# A minibinder against a DUF968 protein, swap by swap

The starting design, a 94-residue minibinder, laid its first helix and first strand against a DUF968 domain-containing protein from Pseudomonadota. All structures and binding effects here were predicted by computation, and none is an experimental finding.

Target: MRYDRLEHKFVDDIPERLEPGFLYVSMRYATALHLCCCGCGREVVTPFSPAQWKLTFDGEAVSLNPSIGSWSLPCRSHYVIHNGRVIGAPSWTDSEIEYGQMRDKQARRAHYGTKSAPQRPLQRPEVAQPQVRKGWLGWLVDLFKDRW

Starting binder: MAEIKFNPDEYSDLLLELIDKVKGKPLTLTIWGVDDDDDEYLAITIRSPDKSLIIFQREKDNGLRVRTNNTDIDLSKDVDLNPDNILALLLKDD

Computed backbone of the complex, before any changes:
């Protein structure tokens, strides 16, 4: 990883331009954003939800659970944010990527789906695929859609 | 569960103030989502070694609800649930 730490910033609104090495946490929109820790410059969105991420603040540092698997990005980076540290994980295989994508889709449908939501609650995955910010207004609309 | 009156327009300010006041104390703050009966909530759990409070913001009306897993905390009183009162409840010795 090019960045082995993220300094958290609790904000109302996340800025349009992110700086590398920071984790921006929006309390208003229940999400966090950062630039991918591999150094590729892509924006990584980690919403807080029963099926996605939980943020823990211990008075000094921030942790996200579960890990972040960016398998839709060319870098395919996989890391954990634990007490402000970025901890890399093993490389992905194609089978692991396909399985993780199916689990993420099932988790989203179980919590944000239509009238025909699944009958069984989906467990929180050990790794989750983050969203990529499409644009300032676009990701706000997507965030609210996922919450309804 | 107890319901405490709170101005919903101040929820974001409440959360930012709680984050600031948790620094240097034996408290942990967790931000997560909760599903309950077709409602989605943004939940904040503040935990001490022996007590916890969960503050929920209901999405459809922005109303706040409070739950505790410690029966020693009495939320039946009409108490203004501000950050200082929350910390006092969690840090009070038995």
């Amino acid at each position: 990883m090019r960045y082995d730490r993220l300094e958290h910033k609790f904000v109302d609104d996340i800025p349009e331009r992110l700086e590398p090495g920071f984790l921006y946490v929006s309390m208003r929109y229940a999400t966090a954003l950062h630039l991918c820790c591999c150094g590729c410059g892509r924006e990584v969105v980690t919403p807080f939800s029963p099926a996605q991420w939980k943020l823990t603040f211990d008075g000094e540092a921030v942790s996200l659970n579960p890990s972040i698997g960016s398998w839709s990005l060319p870098c395919r980076s996989h890391y954990v944010i634990h007490n402000g540290r970025v901890i890399g994980a093993p490389s992905w295989t194609d089978s692991e990527i396909e399985y993780g994508q199916m689990r993420d889709k099932q988790a989203r449908r179980a919590h944000y789906g239509t009238k025909s939501a699944p009958q069984r609650p989906l467990q929180r995955p050990e790794v989750a695929q983050p969203q990529v910010r499409k644009g300032w207004l676009g990701w706000l609309v997507d965030l609210f859609k996922d919450r309804w | 569960m107890a319901e405490i009156k709170f101005n919903p327009d101040e929820y974001s300010d409440l959360l930012l103030e709680l984050i600031d006041k948790v620094k240097g104390k034996p408290l942990t703050l967790t931000i997560w989502g909760v599903d309950d009966d077709d409602d989605e909530y943004l939940a904040i759990t503040i935990r001490s070694p022996d007590k916890s409070l969960i503050i929920f913001q209901r999405e459809k009306d922005n109303g706040l609800r409070v739950r505790t897993n410690n029966t020693d905390i009495d939320l039946s009183k009409d108490v203004d649930l501000n950050p200082d009162n929350i910390l006092a409840l969690l840090l009070k010795d038995d």

On the binder's helix, Leu15, Leu16, Ile19 and Val22 covered a hydrophobic patch formed by the target's Phe10, Met27 and Phe57. On its strand, Leu29 and Ile31 made backbone hydrogen bonds to the target's Phe57 and Leu55, pairing the two proteins edge to edge.

## The first helix and the patch around Met27

The first mutant, P8I+Y11M, was predicted to bind better than the starting design and became the running best. Neither old residue had touched the target steadily, nor did Ile8, but flexible, nonpolar Met11 reached the target's Met27. As the pose shifted, the binder's Leu42 also met Met27, while Ile19 left it. Better coverage of this methionine may have helped, though the swaps were not tested separately.

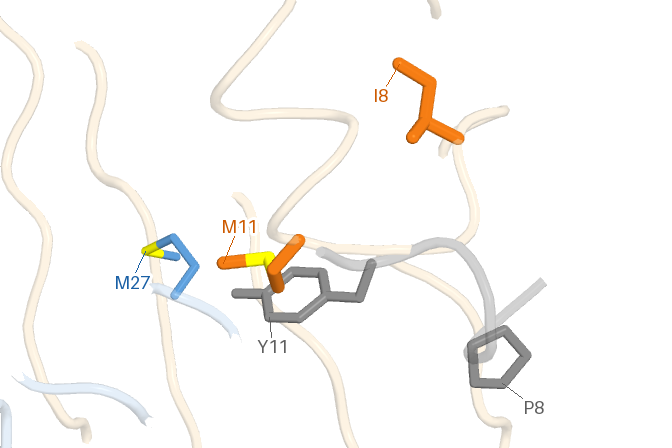
Y11M and P8I near Met27, with old side chains gray, new ones orange and target residues blue. These views use one predicted model apiece and draw its polar contacts as dashes; the text goes by what most predictions agree on, which may be fewer bonds.

For engagement of the target, the modelled outcome of I19L+L29F was a large loss. Both new side chains kept their predecessors' contacts and added the target's Met27, but the pose moved and the binder's Met11 lost that residue. They may have crowded an already occupied patch.

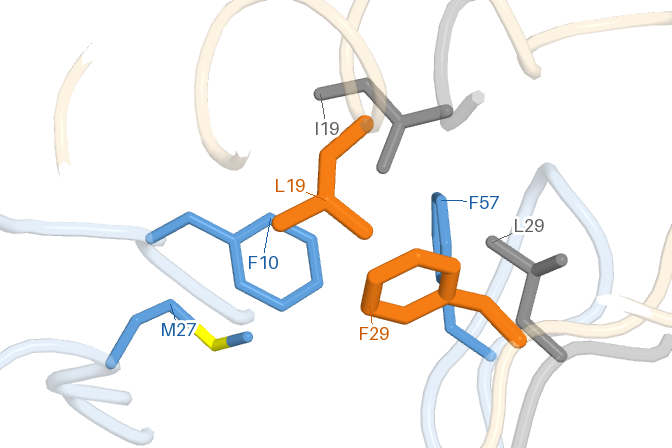
L29F and I19L with the target's Phe10, Met27 and Phe57.

When L15F+E59I was applied, predicted binding went up, and both swaps were kept. Phe15 lay against the target's Phe10 and Met27 as leucine had, plausibly covering them more fully with its aromatic ring. Position 59, on the third strand, made no steady contact before or after, though losing its charge could also have mattered.

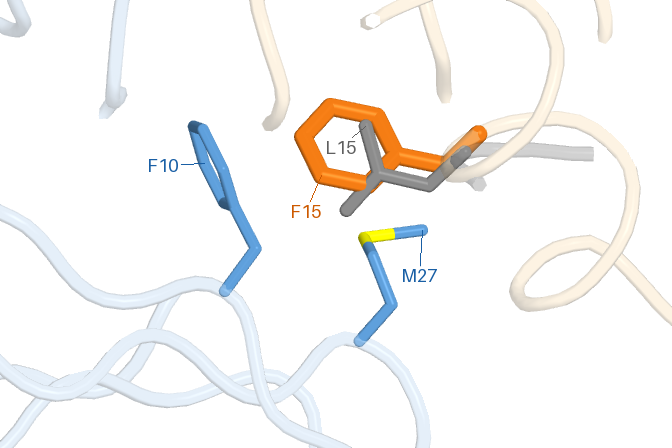
L15F by the target's Phe10 and Met27, with the old binder overlaid on the new pose.

## The paired strand and the sheet behind it

The M1E+L29I complex was predicted to be about as tight as the running best, which stayed in place. Position 1 remained out of contact. Ile29 gave up leucine's packing on the target's Phe57 but preserved the backbone hydrogen bond, suggesting that this packing was dispensable.

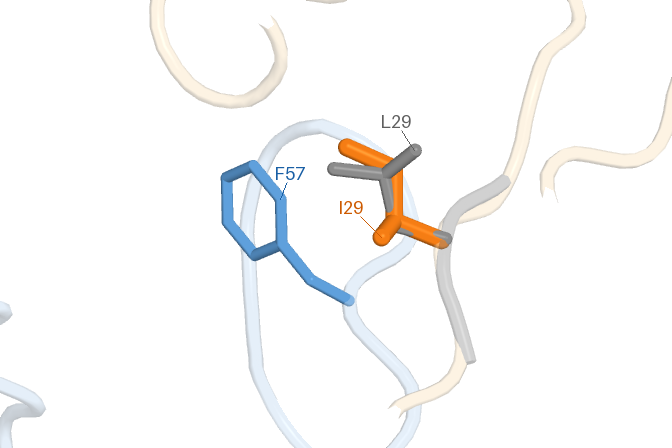
L29I by the target's Phe57, with the old binder overlaid on the new pose.

Against the running best, D36E+R67K came out roughly equivalent in the predictions and was not kept. Both swaps conserved charge at strand positions that had no steady partner on the target, old or new.

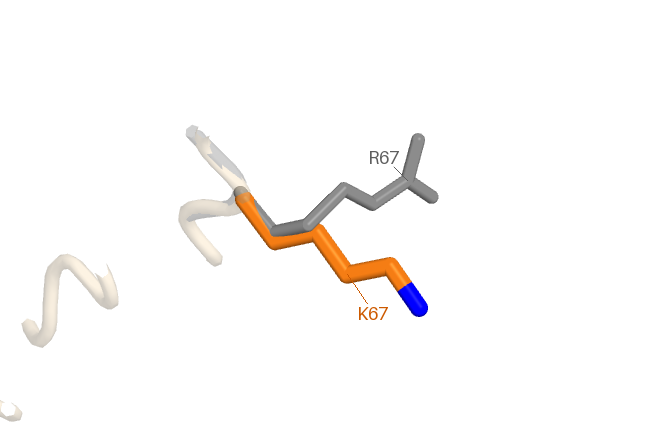
R67K, with the old binder overlaid on the new pose and no target residue near enough to draw.

The computed outcome of I31Q+E40I was a steep loss of engagement. Gln31 retained the backbone bond to the target's Leu55 but placed a polar amide against Met27 and Phe48, probably a costly burial. Ile40 only grazed the target's Pro50, where glutamate had packed, and the binder's Met11 and Leu42 both slipped off Met27.

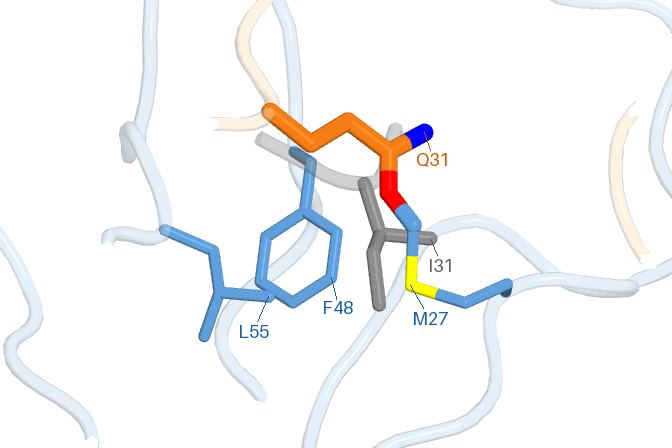
I31Q with the target's Met27, Phe48 and Leu55.

With F15L+L27M+L29S+R65I applied, expected binding fell sharply. No reliable pose emerged, so the new contacts were unknown. The mutant removed the ring at position 15, the leucine beside the target's Phe57 and the arginine resting on its Phe144, while position 27 had made only glancing contact. No single swap could be blamed.

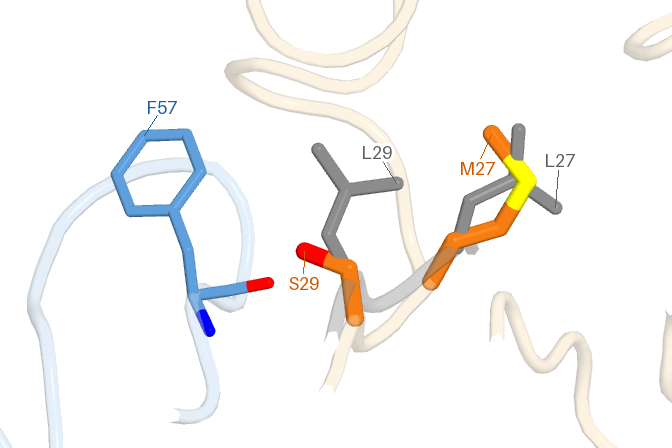
L29S and L27M near the target's Phe57, with the mutant overlaid on the earlier pose.

## The two ends of the interface

The F15A+D35E complex was modelled as less tight than the running best. Ala15 still touched the target's Met27 but no longer reached Phe10, and the binder's Met11 and Leu42 lost Met27. At the far end of the first strand, Glu35 sat on the target's Pro50 just as aspartate had, making the shrunken helix side chain the likelier cause.

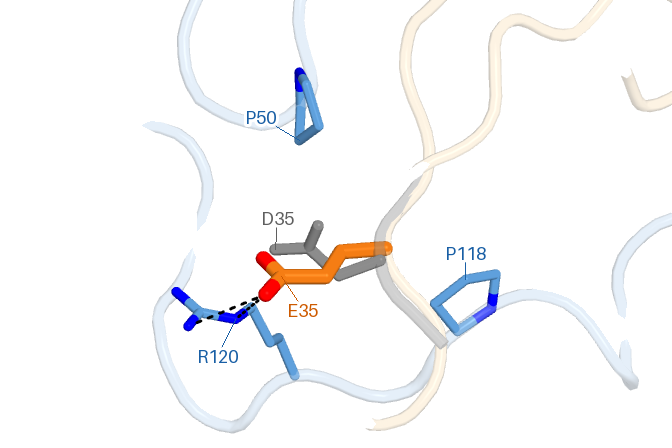
D35E with the target's Pro50, Pro118 and Arg120, the old binder overlaid on the new pose.

S12V+D36M+I54L+R67W was predicted to bind worse than the running best. Val12 touched the target's Met27, as serine had. Three previously uninvolved positions approached the target's C-terminal region: Met36 met Trp139, Trp67 met Val141 and Phe144, and Leu54 brushed Leu140 and Phe144. These hydrophobic contacts came with a different pose, perhaps at the expense of the original fit.

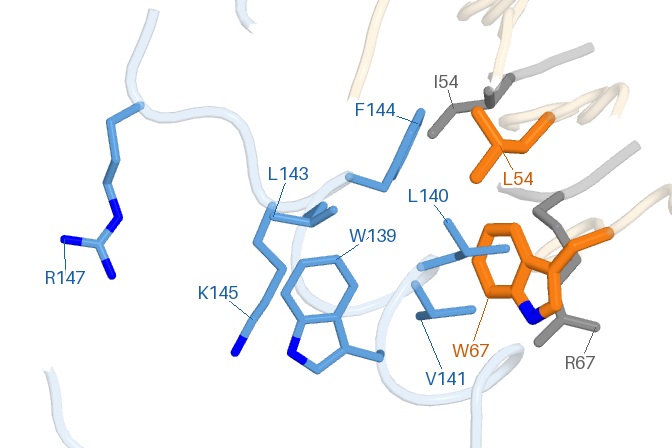
R67W and I54L near the target's Trp139, Leu140, Val141 and Phe144.

T28A+D35E brought essentially no change in predicted engagement and was set aside. Ala28 had only light contact with the target's Asp58, on which threonine had rested, and Glu35 again stayed on Pro50. This tolerance of Glu35 supported the inference that F15A had caused the earlier loss.

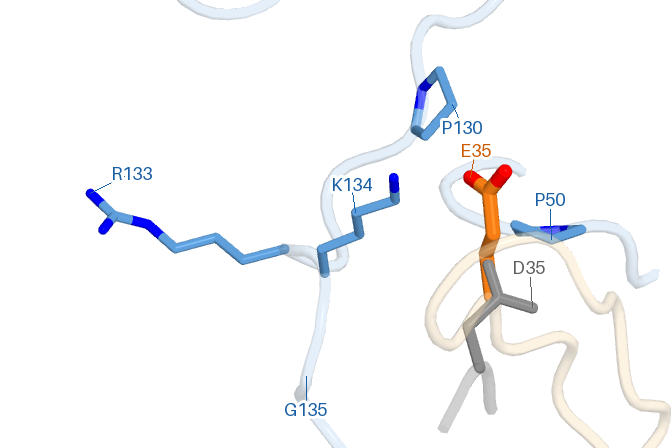
D35E with the target's Pro50, Pro130, Arg133 and Lys134.

## Around Arg28, Lys54 and Met27

Applying S12V+T30D raised computed binding, giving a new running best. Val12 added the target's Arg28 to its Met27 contact, and in the shifted pose the binder's Ile8 packed against Arg28 while Asp9 formed a salt bridge with it. Asp30 kept threonine's hydrogen bond to the target's Thr56 and its contact with Lys54, whose positive charge may favor an acid. Neither swap was isolated.

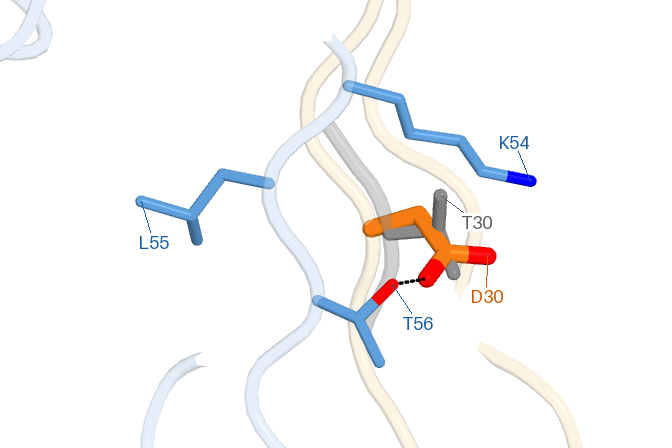
T30D by the target's Lys54, Leu55 and Thr56, with the old binder overlaid on the new pose.

The D38G+Q57F+G63E+V79G complex was predicted to be tighter than the running best, and all four swaps were carried forward. The binder's Gln57 had had no steady partner, whereas phenylalanine there reached the target's Met27, a plausible source of the gain. Gly38 dropped a contact with the target's Lys115, and positions 63 and 79 remained uninvolved. The binder's Val12 traded Met27 for the target's Asp12.

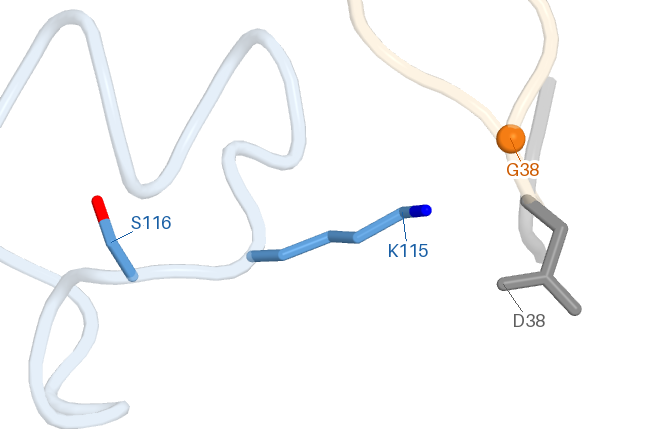
D38G near the target's Lys115 and Ser116.

## The hydrophobic face and its rim

I19V+I46L was modelled as roughly equal to the running best and was not adopted. Val19, smaller than isoleucine but likewise branched next to the backbone, still reached the target's Phe10 and Phe57. Position 46 made no steady contact with either side chain.

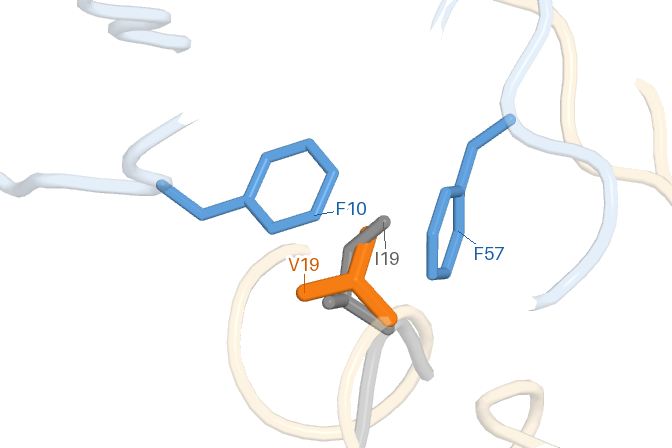
I19V with the target's Phe10 and Phe57.

For V22L+W32L, the predicted outcome was little change in engagement, so the running best stood. Leu22 took over valine's contact with the target's Phe57, and Leu32 lay along Lys54 as tryptophan had, apparently needing no ring to do so. The binder's Phe57 lost Met27 without evident cost, which cautioned against crediting that contact alone for the earlier gain.

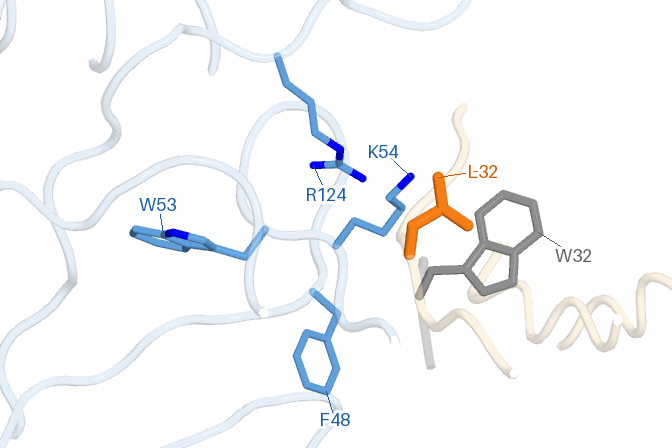
W32L with the target's Phe48, Trp53, Lys54 and Arg124.

When F15Y+V34I was applied, expected binding stayed about flat, and neither swap was retained. Tyr15 preserved the ring's packing on the target's Phe10 and Met27 and added a hydrogen bond to the backbone of Val25, which may only have repaid the hydroxyl's lost water. Ile34, like valine, merely skimmed the target's Pro50.

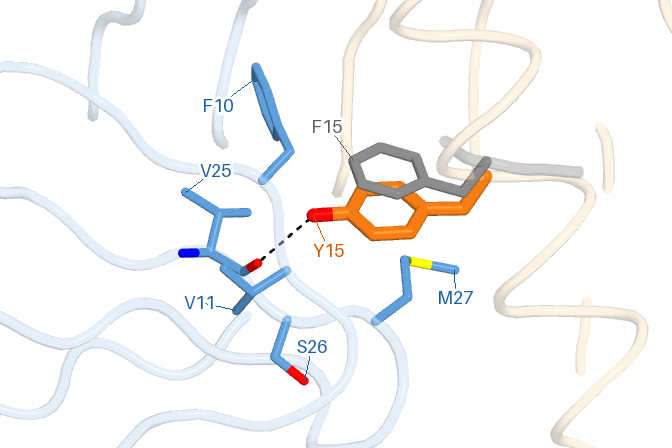
F15Y with the target's Phe10, Val11, Val25, Ser26 and Met27.

The I19L+N62Y complex was computed to be weaker than the running best. Leu19 touched the same target residues as isoleucine, Phe10 and Phe57, and Tyr62 lost only a marginal contact with the target's Lys145. These contacts did not explain the loss. Both mutants carrying Leu19 fared badly, hinting at a shape preference, but each had a second swap.

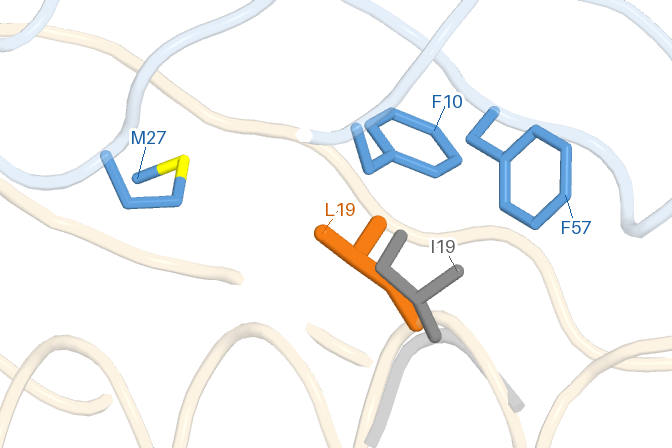
I19L with the target's Phe10, Met27 and Phe57.

## The flanks at Arg28 and Pro50

V12K+E40L was predicted to be worse than the running best. Lys12 formed a salt bridge with the target's Asp12 but brought its positive charge close to Arg28. Leu40 could not make glutamate's hydrogen bond to the target's His111 and scarcely reached Pro50. Repulsion, the lost bond or both could have been responsible.

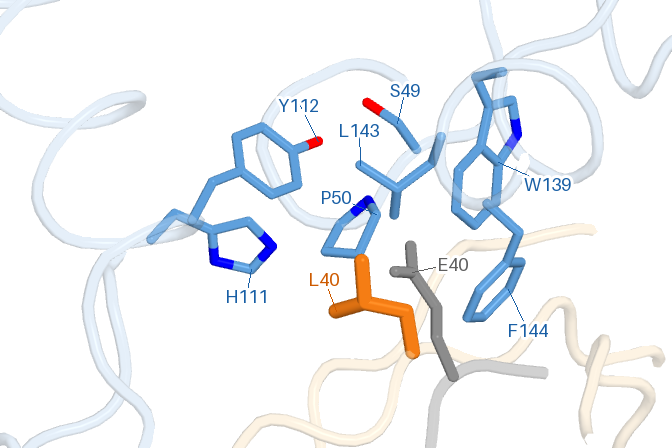
E40L near the target's Pro50, His111 and Trp139.

The modelled outcome of G33L+F57T was a severe loss of engagement, with no trustworthy pose. The binder's Gly33 had lain close to the target's Phe48, Ser49 and Pro50, where leucine might not fit. Threonine also removed the binder's ring beside the target's Met27, although earlier designs had docked with glutamine there, so crowding at position 33 seemed the stronger suspect.

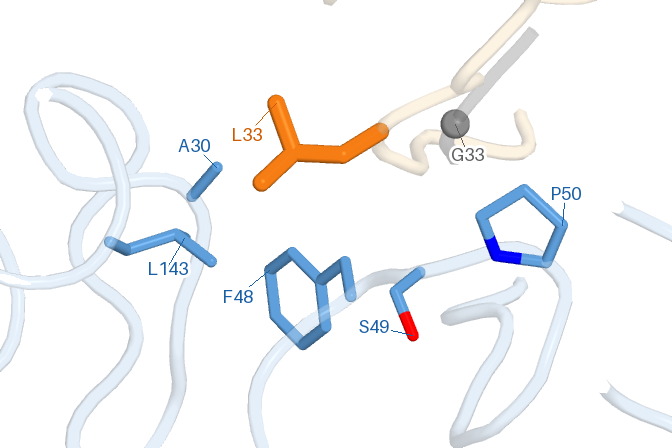
G33L with the target's Ala30, Phe48, Ser49, Pro50 and Leu143.

## The whole interface

The best design carried P8I+Y11M+S12V+L15F+T30D+D38G+Q57F+E59I+G63E+V79G. It had a confidently modelled interface and was predicted to bind far better than the start.

Final binder: MAEIKFNIDEMVDLFLELIDKVKGKPLTLDIWGVDDDGDEYLAITIRSPDKSLIIFFRIKDNELRVRTNNTDIDLSKDGDLNPDNILALLLKDD

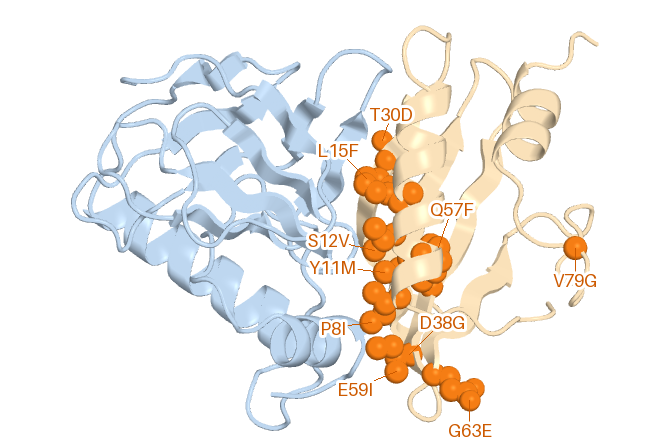
The final complex, with the target pale blue, the binder pale orange and side chains changed from the start as orange spheres.

The predictions favored a hydrophobic face over the target's Phe10, Met27, Phe48 and Phe57. On the binder, that meant methionine at 11, an aromatic ring at 15, isoleucine or valine at 19 and isoleucine at 31, supported by Leu42, Ile44 and Phe57. Binder positions 29 and 31 held the strand pairing through their backbones, with leucine or isoleucine acceptable at 29.

Around this core, the favored design placed Ile8, Asp9 and Val12 by the target's Arg28, Asp30 by its Lys54 and Thr56, and Glu40 by its Pro50 and His111, and kept Gly33. Because swaps came in groups, individual preferences remained inferences. With that caveat, the predictions argued against alanine at binder position 15, leucine at 19, a polar side chain at 31, bulk at 29 or 33, lysine at 12, a nonpolar residue at 40, and added hydrophobic groups aimed at the target's C-terminal region that changed the pose.